The target was a GTP cyclohydrolase 1 type 2 homolog from Campylobacter, possibly one domain of it. Its site was made of helices and adjoining loops, and the binder was a nanobody.

Target sequence: MKTGEIYEILNATAPFCDAEAWDNSGLMLGNLDDEISKIYLSLDVTSELVREAEADSLFVVHHPLIFSPLKSLDPRLYPANLIYDMIRKNISLIAMHTNFDKHVLNGFVAREILKFEITDEREFLVFMRADLSFEALCAQIKRKLGIEHLRAVKTKNFIRNIALCTGSGSELNQSLGVDCFITGDIKYHAALQNLENGVSLIDINHFESERYFGRALAPFLQKSEIEVIISEQKNPFTYY

Starting nanobody: EVQLVESGGGLVQAGGSLRLSCVASGITLEDDLLAWYRQPPGNERDWVATIVDDITVYADSVKGRFTVSRDNAKNTLYLQMNSLEPEDTATYYCWDVSRGIWGQGTLVTVSS

The two are predicted to dock like this:
């Protein structure tokens, strides 16, 4: 099976042209005529994934290995070390990043993991009806996402509606008309601004909110004749 | 012989509704990844919606107005189009993405 056949399936799942202008979604290593034996789905490219993968494989990842323009390729340093290893194993790479966030990932997490009543979906945002106390909302989110401790900004006792953006979405919280905004990687001053503006926040972490990438994508590839492997990635954070 | 045949296009006023059908022969659609695309006059084909099993995804321009579905017993893919706008004017194509097979298209014209 050729990389190009998988590329067409991915483009029909979430068009690459719908990625943000600053993004690097699409084919990143290899070419569309390359023959591939297996597909690995992963949140990121890691040294463990590259080491364990078969030669002549395709990686489909959420986060682009090459995100910012590279000024040099030093094989001792990330990401060049992985790029060299992948080239030696003839591994192709496609990223499904902001286009996948928009069309699939946020909706998957809202609908299949959190299971709140969806009221609207726009770009990166999924709007839902909660009708819960703030504490009950936090408890449900902790349970559904498997998060033991949450960071949150409480400004209201009762939350009628919520908006979700997985990963890092603090900048999207612009006059949304919701009682609570839910995203990851919330920085201190974003939290302070929302406290002062009376908008509640729940931080669901980047990894824990997006680790569903492989599960969300796999159904679109299950009809291909090629083996698809969902790779388990470890959280780069450990908690002490 | 394998083919996909779209039908249900036509002329409709803005705010109206249409339901497109795509009937497959020579193959079974049940497990396939299926999509609707549209080609506005003088433009490239644009993605509209995709379905696999019970999972659906939509272009932002049609979210909330269009619904993709299928009837496996009739081997047919559907596109229900509500609240139509002049910008929805296009030739609509069904695509069996799993097999790489396109239909011939059906023209939808939305007048203001």
């Amino acid at each position: 099976m050729k990389t190009g056949e998988i590329y067409e399936i991915l483009n029909a799942t979430a068009p690459f042209c719908d990625a943000e202008a600053w993004d690097n979604s699409g084919l990143m290593l290899g070419n569309l005529d390359d023959e591939i034996s297996k597909i690995y789905l992963s949140l990121d490219v890691t040294s463990e994934l590259v080491r364990e993968a078969e030669a002549d494989s395709l990686f489909v990842v959420h986060h682009p290995l090459i995100f910012s323009p590279l000024k040099s390729l030093d094989p001792r340093l990330y990401p060049a070390n992985l790029i060299y290893d992948m080239i030696r194993k003839n591994i192709s790479l496609i990223a499904m990043h902001t286009n996948f966030d928009k069309h699939v990932l946020n909706g998957f997490v809202a609908r299949e993991i959190l299971k709140f009543e969806i009221t609207d979906e726009r770009e990166f945002l999924v709007f839902m009806r909660a009708d819960l106390s703030f504490e009950a909302l936090c408890a449900q989110i902790k349970r559904k996402l498997g998060i033991e401790h949450l960071r949150a900004v409480k400004t209201k006792n009762f939350i009628r509606n919520i908006a979700l953006c997985t990963g890092s979405g603090s900048e999207l919280n612009q006059s949304l008309g919701v009682d609570c905004f839910i995203t990851g990687d919330i920085k201190y001053h974003a939290a302070l601004q929302n406290l002062e503006n009376g908008v509640s926040l729940i931080d669901i972490n980047h990894f824990e909110s997006e680790r569903y990438f492989g599960r969300a994508l796999a159904p679109f590839l299950q009809k291909s004749e090629i083996e698809v492997i969902i790779s388990e990635q470890k959280n780069p954070f450990t908690y002490y | 012989e394998v083919q996909l045949v779209e039908s249900g296009g036509g002329l409709v006023q803005a705010g109206g509704s249409l339901r497109l059908s795509c009937v497959a022969s020579g193959i079974t659609l049940e497990d396939d990844l299926l999509a609707w695309y549209r080609q506005p006059p003088g433009n490239e084909r644009d993605w509209v919606a995709t379905i696999v099993d019970d999972i659906t995804v939509y272009a932002d321009s049609v979210k909330g107005r269009f619904t993709v579905s299928r009837d496996n017993a009739k081997n047919t893919l559907y596109l229900q189009m509500n609240s139509l706008e002049p910008e929805d004017t296009a030739t609509y194509y069904c695509w069996d993405v799993s097999r790489g097979i396109w239909g011939q298209g059906t023209l939808v014209t939305v007048s203001s």

All structures and binding effects here were computed and would need confirming by experiment. Numbering is sequential along each chain rather than by an antibody scheme.

At the start, binder Leu33, Val52, Ile55 and Val57 gathered around target Phe220. Binder Val97 lay against target Ile9 and Ala12, while binder Trp47 and Thr50 hydrogen-bonded to that alanine's backbone.

## Step 1: Y58Q/G100R

Binder Tyr58 in CDR2 grazed target His103, and Gly100 in CDR3 had no stable contact. This variant was predicted to bind better than the start and became the current lead. Gln58 stayed marginal, while Arg100 formed a salt bridge with target Glu8. That charge pairing plausibly helped, although neither mutation was tried alone.

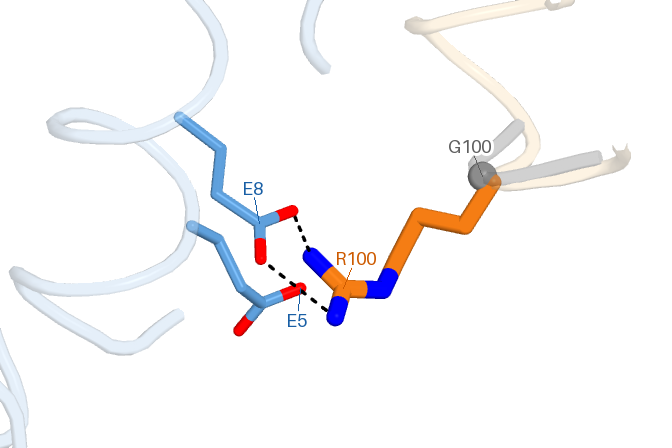
G100R near target Glu5 and Glu8, with the old side chain gray, the new one orange and target residues blue. Throughout, dashed lines are the polar contacts of just the one model drawn; the description keeps to bonds found in a majority of the models.

## Step 2: T50V/D53P/S98L

In CDR2, Thr50 bonded to the target's Ala12 backbone and Asp53 paired with target Lys223; Ser98 in CDR3 had no lasting partner. The modelled interface was about as good as that of the current lead, which was kept. Val50 traded the hydrogen bond for packing against target Ala12 and Thr13, Pro53 lost the salt bridge, and Leu98 reached target Ile9 and Lys223. Gains and losses may have cancelled.

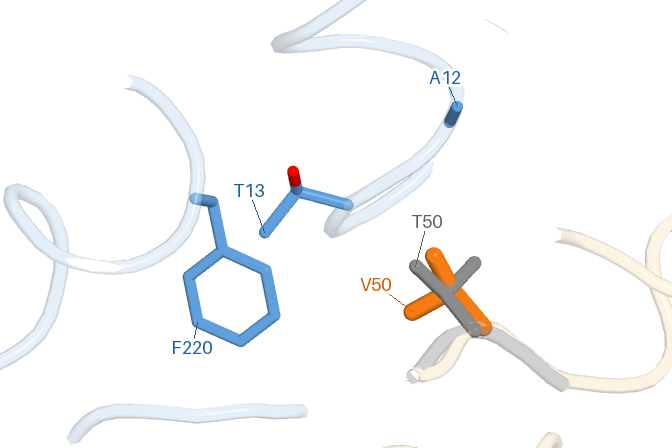
T50V with target Ala12, Thr13 and Phe220.

## Step 3: V52A/I55R/R100K

Val52 and Ile55 in CDR2 covered target Pro219 and Phe220, Val52 also met target Lys223, and Arg100 paired with target Glu8. According to the model, these mutations sharply decreased binding, and they were dropped. No reliable pose emerged. Shrinking one nonpolar side chain and charging another probably disrupted the hydrophobic cluster.

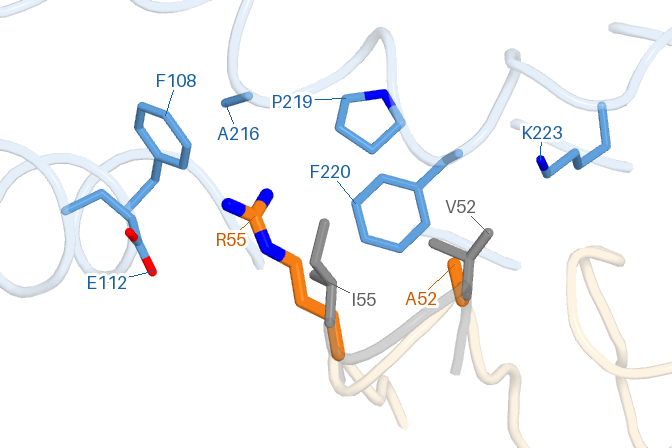
I55R and V52A with target residues including Pro219, Phe220 and Lys223.

## Step 4: I55Y/R100K

Ile55 rested on target Pro219 and Phe220, and Arg100 bridged to target Glu8. The variant was predicted to bind worse and was set aside. Lys100 kept the salt bridge, but Tyr55 retained only the proline contact. Lost packing on target Phe220 seemed the likelier cause, though the lysine could have contributed.

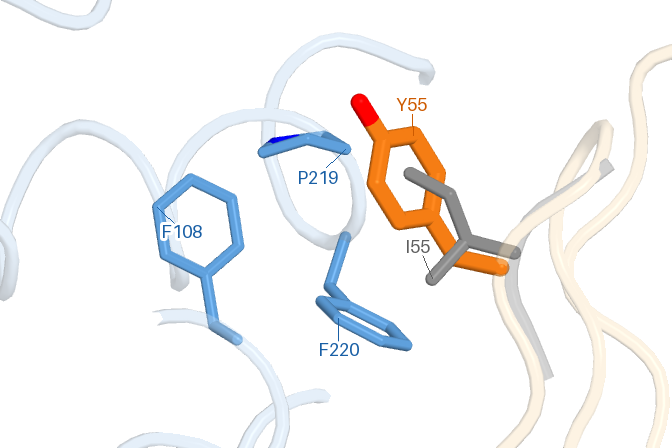
I55Y with target Phe108, Pro219 and Phe220.

## Step 5: D31T/L33V/R100Y

In CDR1, Asp31 brushed target Lys223 and Leu33 spanned target Ile9 and Phe220; Arg100 paired with target Glu8. The computed interface was far worse than that of the current lead, which stayed. The binder could not be placed with confidence. Valine may have been too short to span the patch, and tyrosine could not replace arginine's charge.

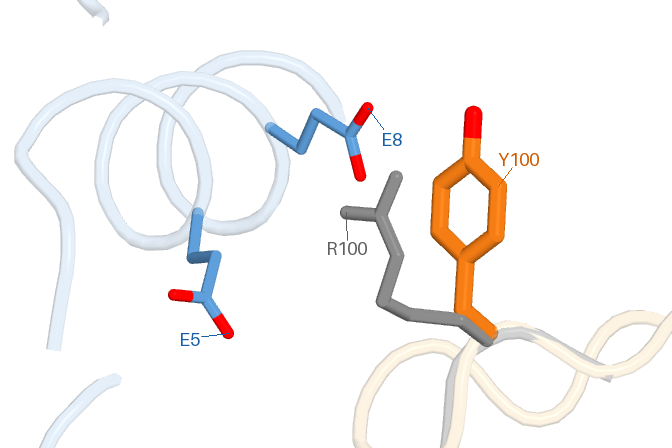
R100Y laid onto the earlier pose, with target Glu5 and Glu8.

## Step 6: S98L

Ser98 in CDR3 had no consistent contact with the target. In the model, S98L greatly increased binding, and it joined the current lead. Leu98 nestled against target Ile9, Lys223 and Ser224, probably burying surface that serine left open. Binder Lys63 also gained a hydrogen bond to the target's Lys102 backbone. The result suggested that T50V, D53P or both had offset this benefit in step 2.

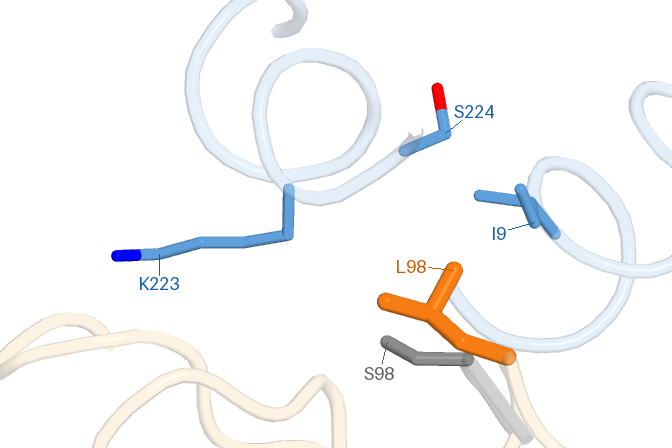
S98L with target Ile9, Lys223 and Ser224.

## Step 7: T50I/D53N/A59G

Thr50 bonded to target Ala12 and touched target Phe220, Asp53 paired with target Lys223, and Ala59 skimmed target His103. This CDR2 variant was expected to bind much worse and was discarded. It had no dependable pose. Isoleucine is bulkier than threonine and lacks its hydroxyl, a possible cause that could not be separated from the other mutations.

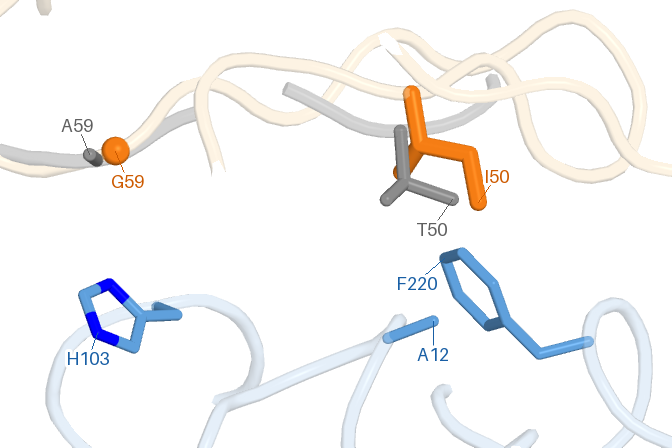
T50I and A59G laid onto the earlier pose, with target Ala12, His103 and Phe220.

## Step 8: L33M/T50I

Both original residues touched target Phe220, with Leu33 also reaching target Ile9 and Thr50 bonding to target Ala12. The predicted interface fell far below that of the current lead, which was retained. With no settled pose, the cause was uncertain, but reshaping two side chains at the same aromatic ring may have spoiled the fit.

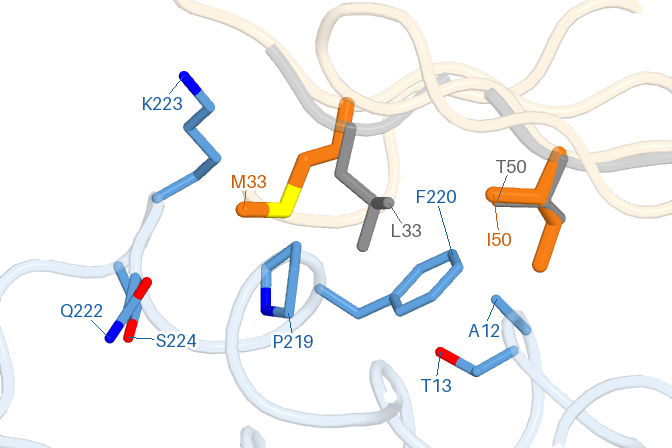
L33M and T50I laid onto the earlier pose, with target residues including Ala12, Thr13 and Phe220.

## Step 9: L33F

Leu33 lay against target Ile9 and Phe220. According to the model, L33F strongly decreased binding, so leucine stayed. Phe33 kept both contacts and added target Ala12, but binder Thr50 lost target Phe220 and binder Val52 lost target Pro219. The larger ring apparently gained its contact at its neighbours' expense.

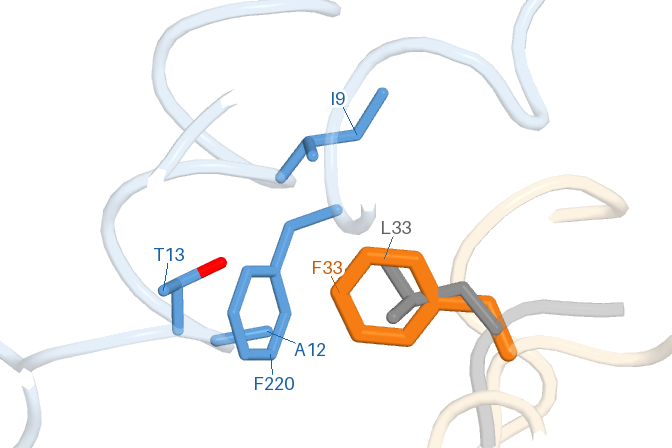
L33F with target Ile9, Ala12, Thr13 and Phe220.

## Step 10: D31G/L33D/T50V

Asp31 grazed target Lys223, Leu33 covered target Ile9 and Phe220, and Thr50 engaged target Ala12 and Phe220. The variant was predicted to bind far worse and was dropped. No trustworthy placement was found. A carboxylate facing the nonpolar patch was a likely liability, since burying an unpaired charge is costly.

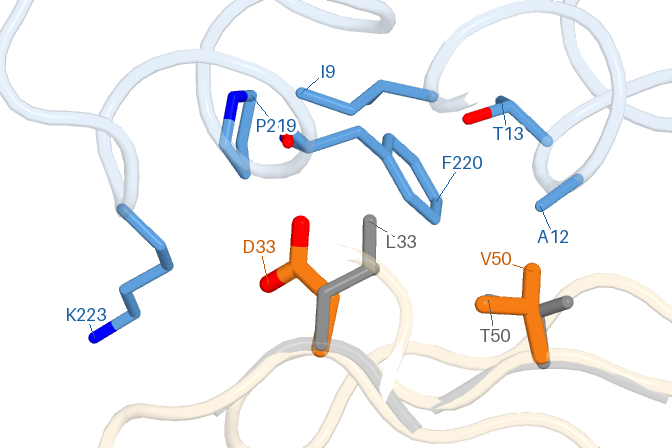
L33D and T50V laid onto the earlier pose, with target residues including Ile9, Ala12 and Phe220.

## Step 11: L33Q/I55R

Leu33 and Ile55 shared target Phe220 and touched target Ile9 and Pro219, respectively. The modelled interface was much poorer than that of the current lead, and neither mutation was kept. The pose was unresolved, but two polar side chains probably suited this hydrophobic surface badly.

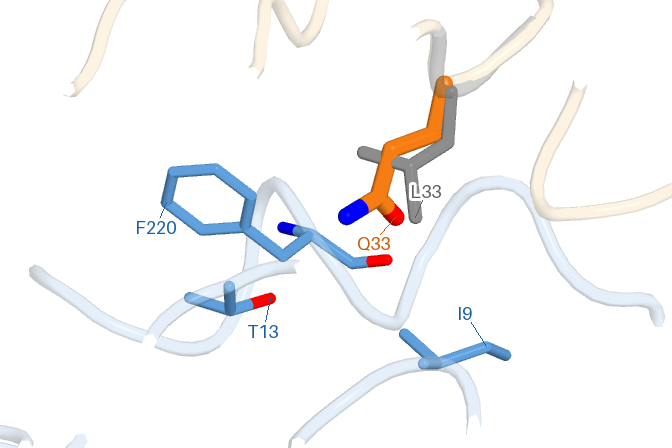
L33Q laid onto the earlier pose, with target Ile9, Thr13 and Phe220.

## Step 12: V52I

Val52 sat against target Pro219, Phe220 and Lys223. In the model, V52I greatly decreased binding, and valine was retained. Ile52 touched the same residues, but binder Thr50 lost target Phe220, and binder Asp53 exchanged its salt bridge for a hydrogen bond to target Gln222. The extra carbon may have crowded the cluster, though these shifts hardly explained so large a loss.

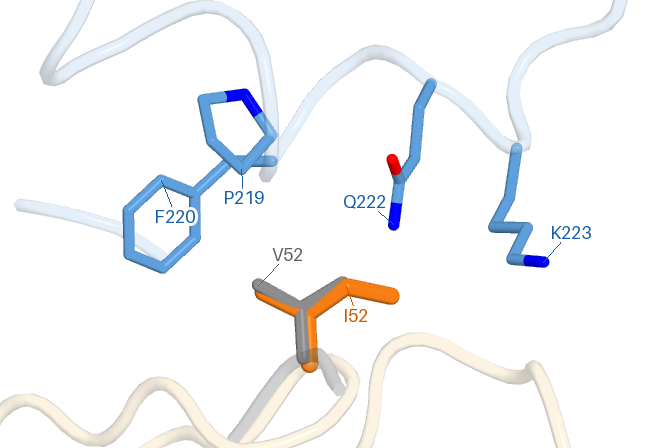
V52I with target Pro219, Phe220, Gln222 and Lys223.

## Step 13: D54E/L98Y/R99K

Leu98 contacted target Ile9, Lys223 and Ser224, while Asp54 in CDR2 and Arg99 in CDR3 had no regular partners. The variant was predicted to bind better and became the current lead. Tyr98 preserved leucine's packing and added a hydrogen bond to the target's Phe220 backbone. Binder Glu54 and Lys99 remained unengaged, making tyrosine a plausible but unproven source of the gain.

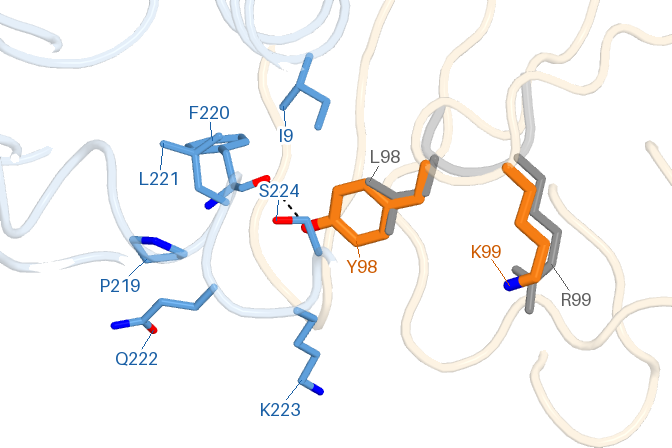
L98Y and R99K with target residues including Ile9, Phe220, Lys223 and Ser224.

## Step 14: D53L/Y98F

Asp53 paired with target Lys223, and Tyr98 combined its packing with the bond to target Phe220. The computed interface was worse than that of the current lead, which stood. Leu53 met target Gln222 and Phe98 added target Leu221, but both original polar links disappeared, and binder Leu33 lost target Ile9. The new packing apparently did not compensate.

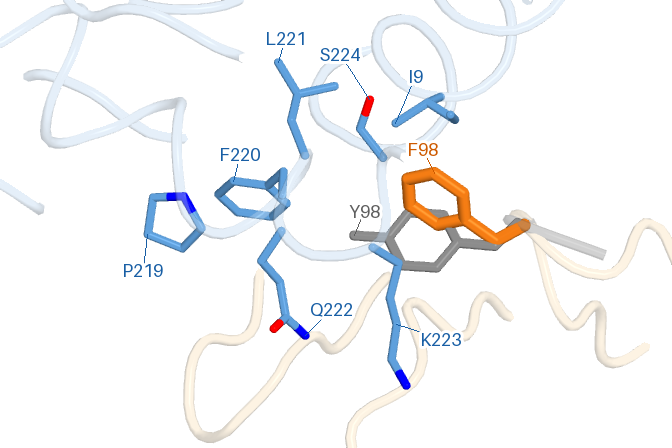
Y98F with target residues including Ile9, Phe220, Leu221 and Lys223.

## Step 15: D53S

Asp53 held a salt bridge to target Lys223. According to the model, D53S left binding about the same, and it was not adopted. Ser53 made no persistent contact, so the bridge appeared dispensable. This pointed to the missing tyrosine hydroxyl in step 14, although Leu53 could have carried its own cost.

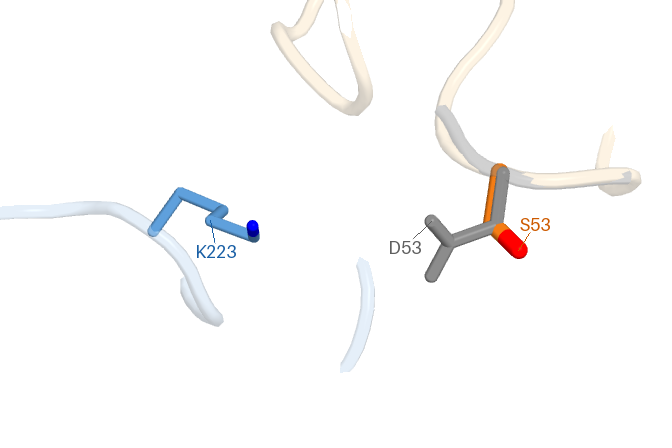
D53S with target Lys223.

## Step 16: D31N/V97S/R100N

By now Asp31 formed a salt bridge with target Lys223, Val97 in CDR3 covered target Ile9 and Ala12, and Arg100 only skimmed target Glu5 and Glu8. The variant was expected to bind far worse and was discarded. Asn31 hydrogen-bonded to the lysine instead, Ser97 lost target Ala12, and Asn100 found no partner. Poorer nonpolar packing and lost charge attraction may both have mattered.

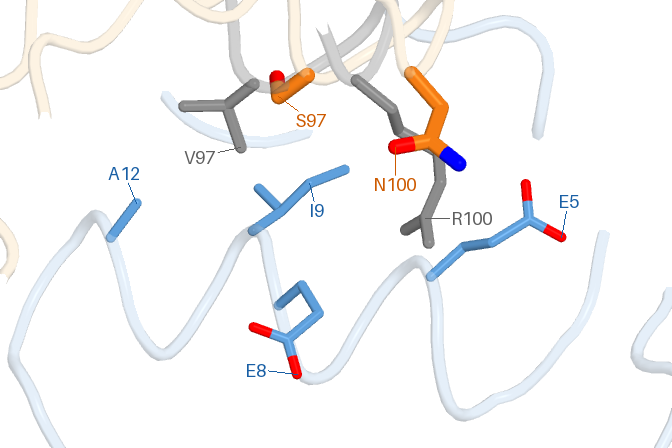
V97S and R100N with target Glu5, Glu8, Ile9 and Ala12.

## Step 17: Q58Y/Y98S/R100G

These mutations restored starting residues. Gln58 grazed target His103, Arg100 grazed target Glu5 and Glu8, and Tyr98 engaged target Ile9, Phe220, Lys223 and Ser224. The predicted interface was far worse than that of the current lead, which was kept. Tyr58 stayed marginal, while Ser98 and Gly100 made no stable contacts. Given step 6, losing the large side chain at position 98 probably explained much of the decline.

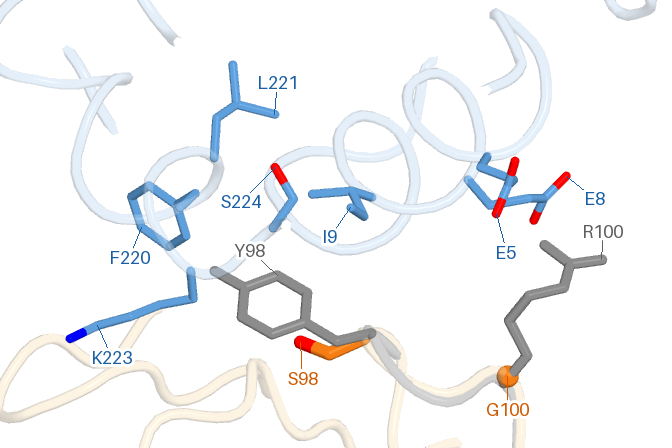
Y98S and R100G with target residues including Glu8, Ile9, Phe220 and Lys223.

## The final design and what the target wants

The best design came from step 13. It carried D54E/Y58Q/S98Y/R99K/G100R and was predicted to bind far better than the start, with a confidently modelled interface.

Final nanobody: EVQLVESGGGLVQAGGSLRLSCVASGITLEDDLLAWYRQPPGNERDWVATIVDEITVQADSVKGRFTVSRDNAKNTLYLQMNSLEPEDTATYYCWDVYKRIWGQGTLVTVSS

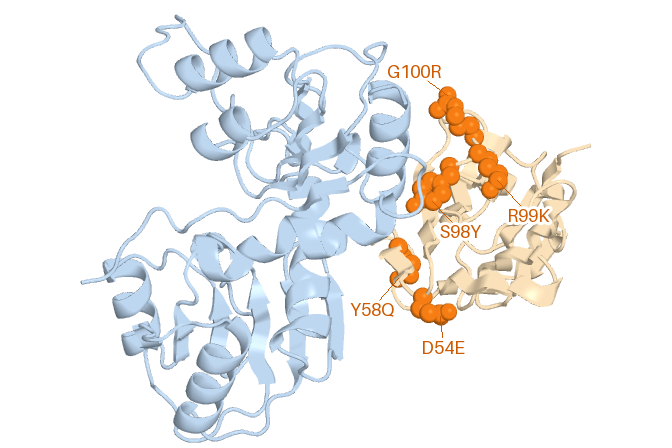
The final complex, with the target pale blue, the binder pale orange and side chains that differ from the start as orange spheres.

The predictions favored a closely fitted aliphatic surface: binder Leu33, Val52, Ile55 and Val57 around target Phe220, and binder Val97 on target Ile9 and Ala12. Binder Trp47 and Thr50 supplied hydrogen bonds to the target's Ala12 backbone, although positions 47 and 57 were never varied. The clearest gain came from a large side chain at binder position 98, with the best design using a tyrosine that both packed and bonded to the target's backbone.

Charge preferences were less certain. A positive residue at binder position 100, near target Glu8, appeared useful, while the salt bridge from position 53 was optional. The predictions argued against extra bulk at binder positions 33 and 52. From combined mutations only, they also argued against polar or charged residues at 33, 55 and 97, and against removing the hydroxyl of binder Thr50 or Tyr98.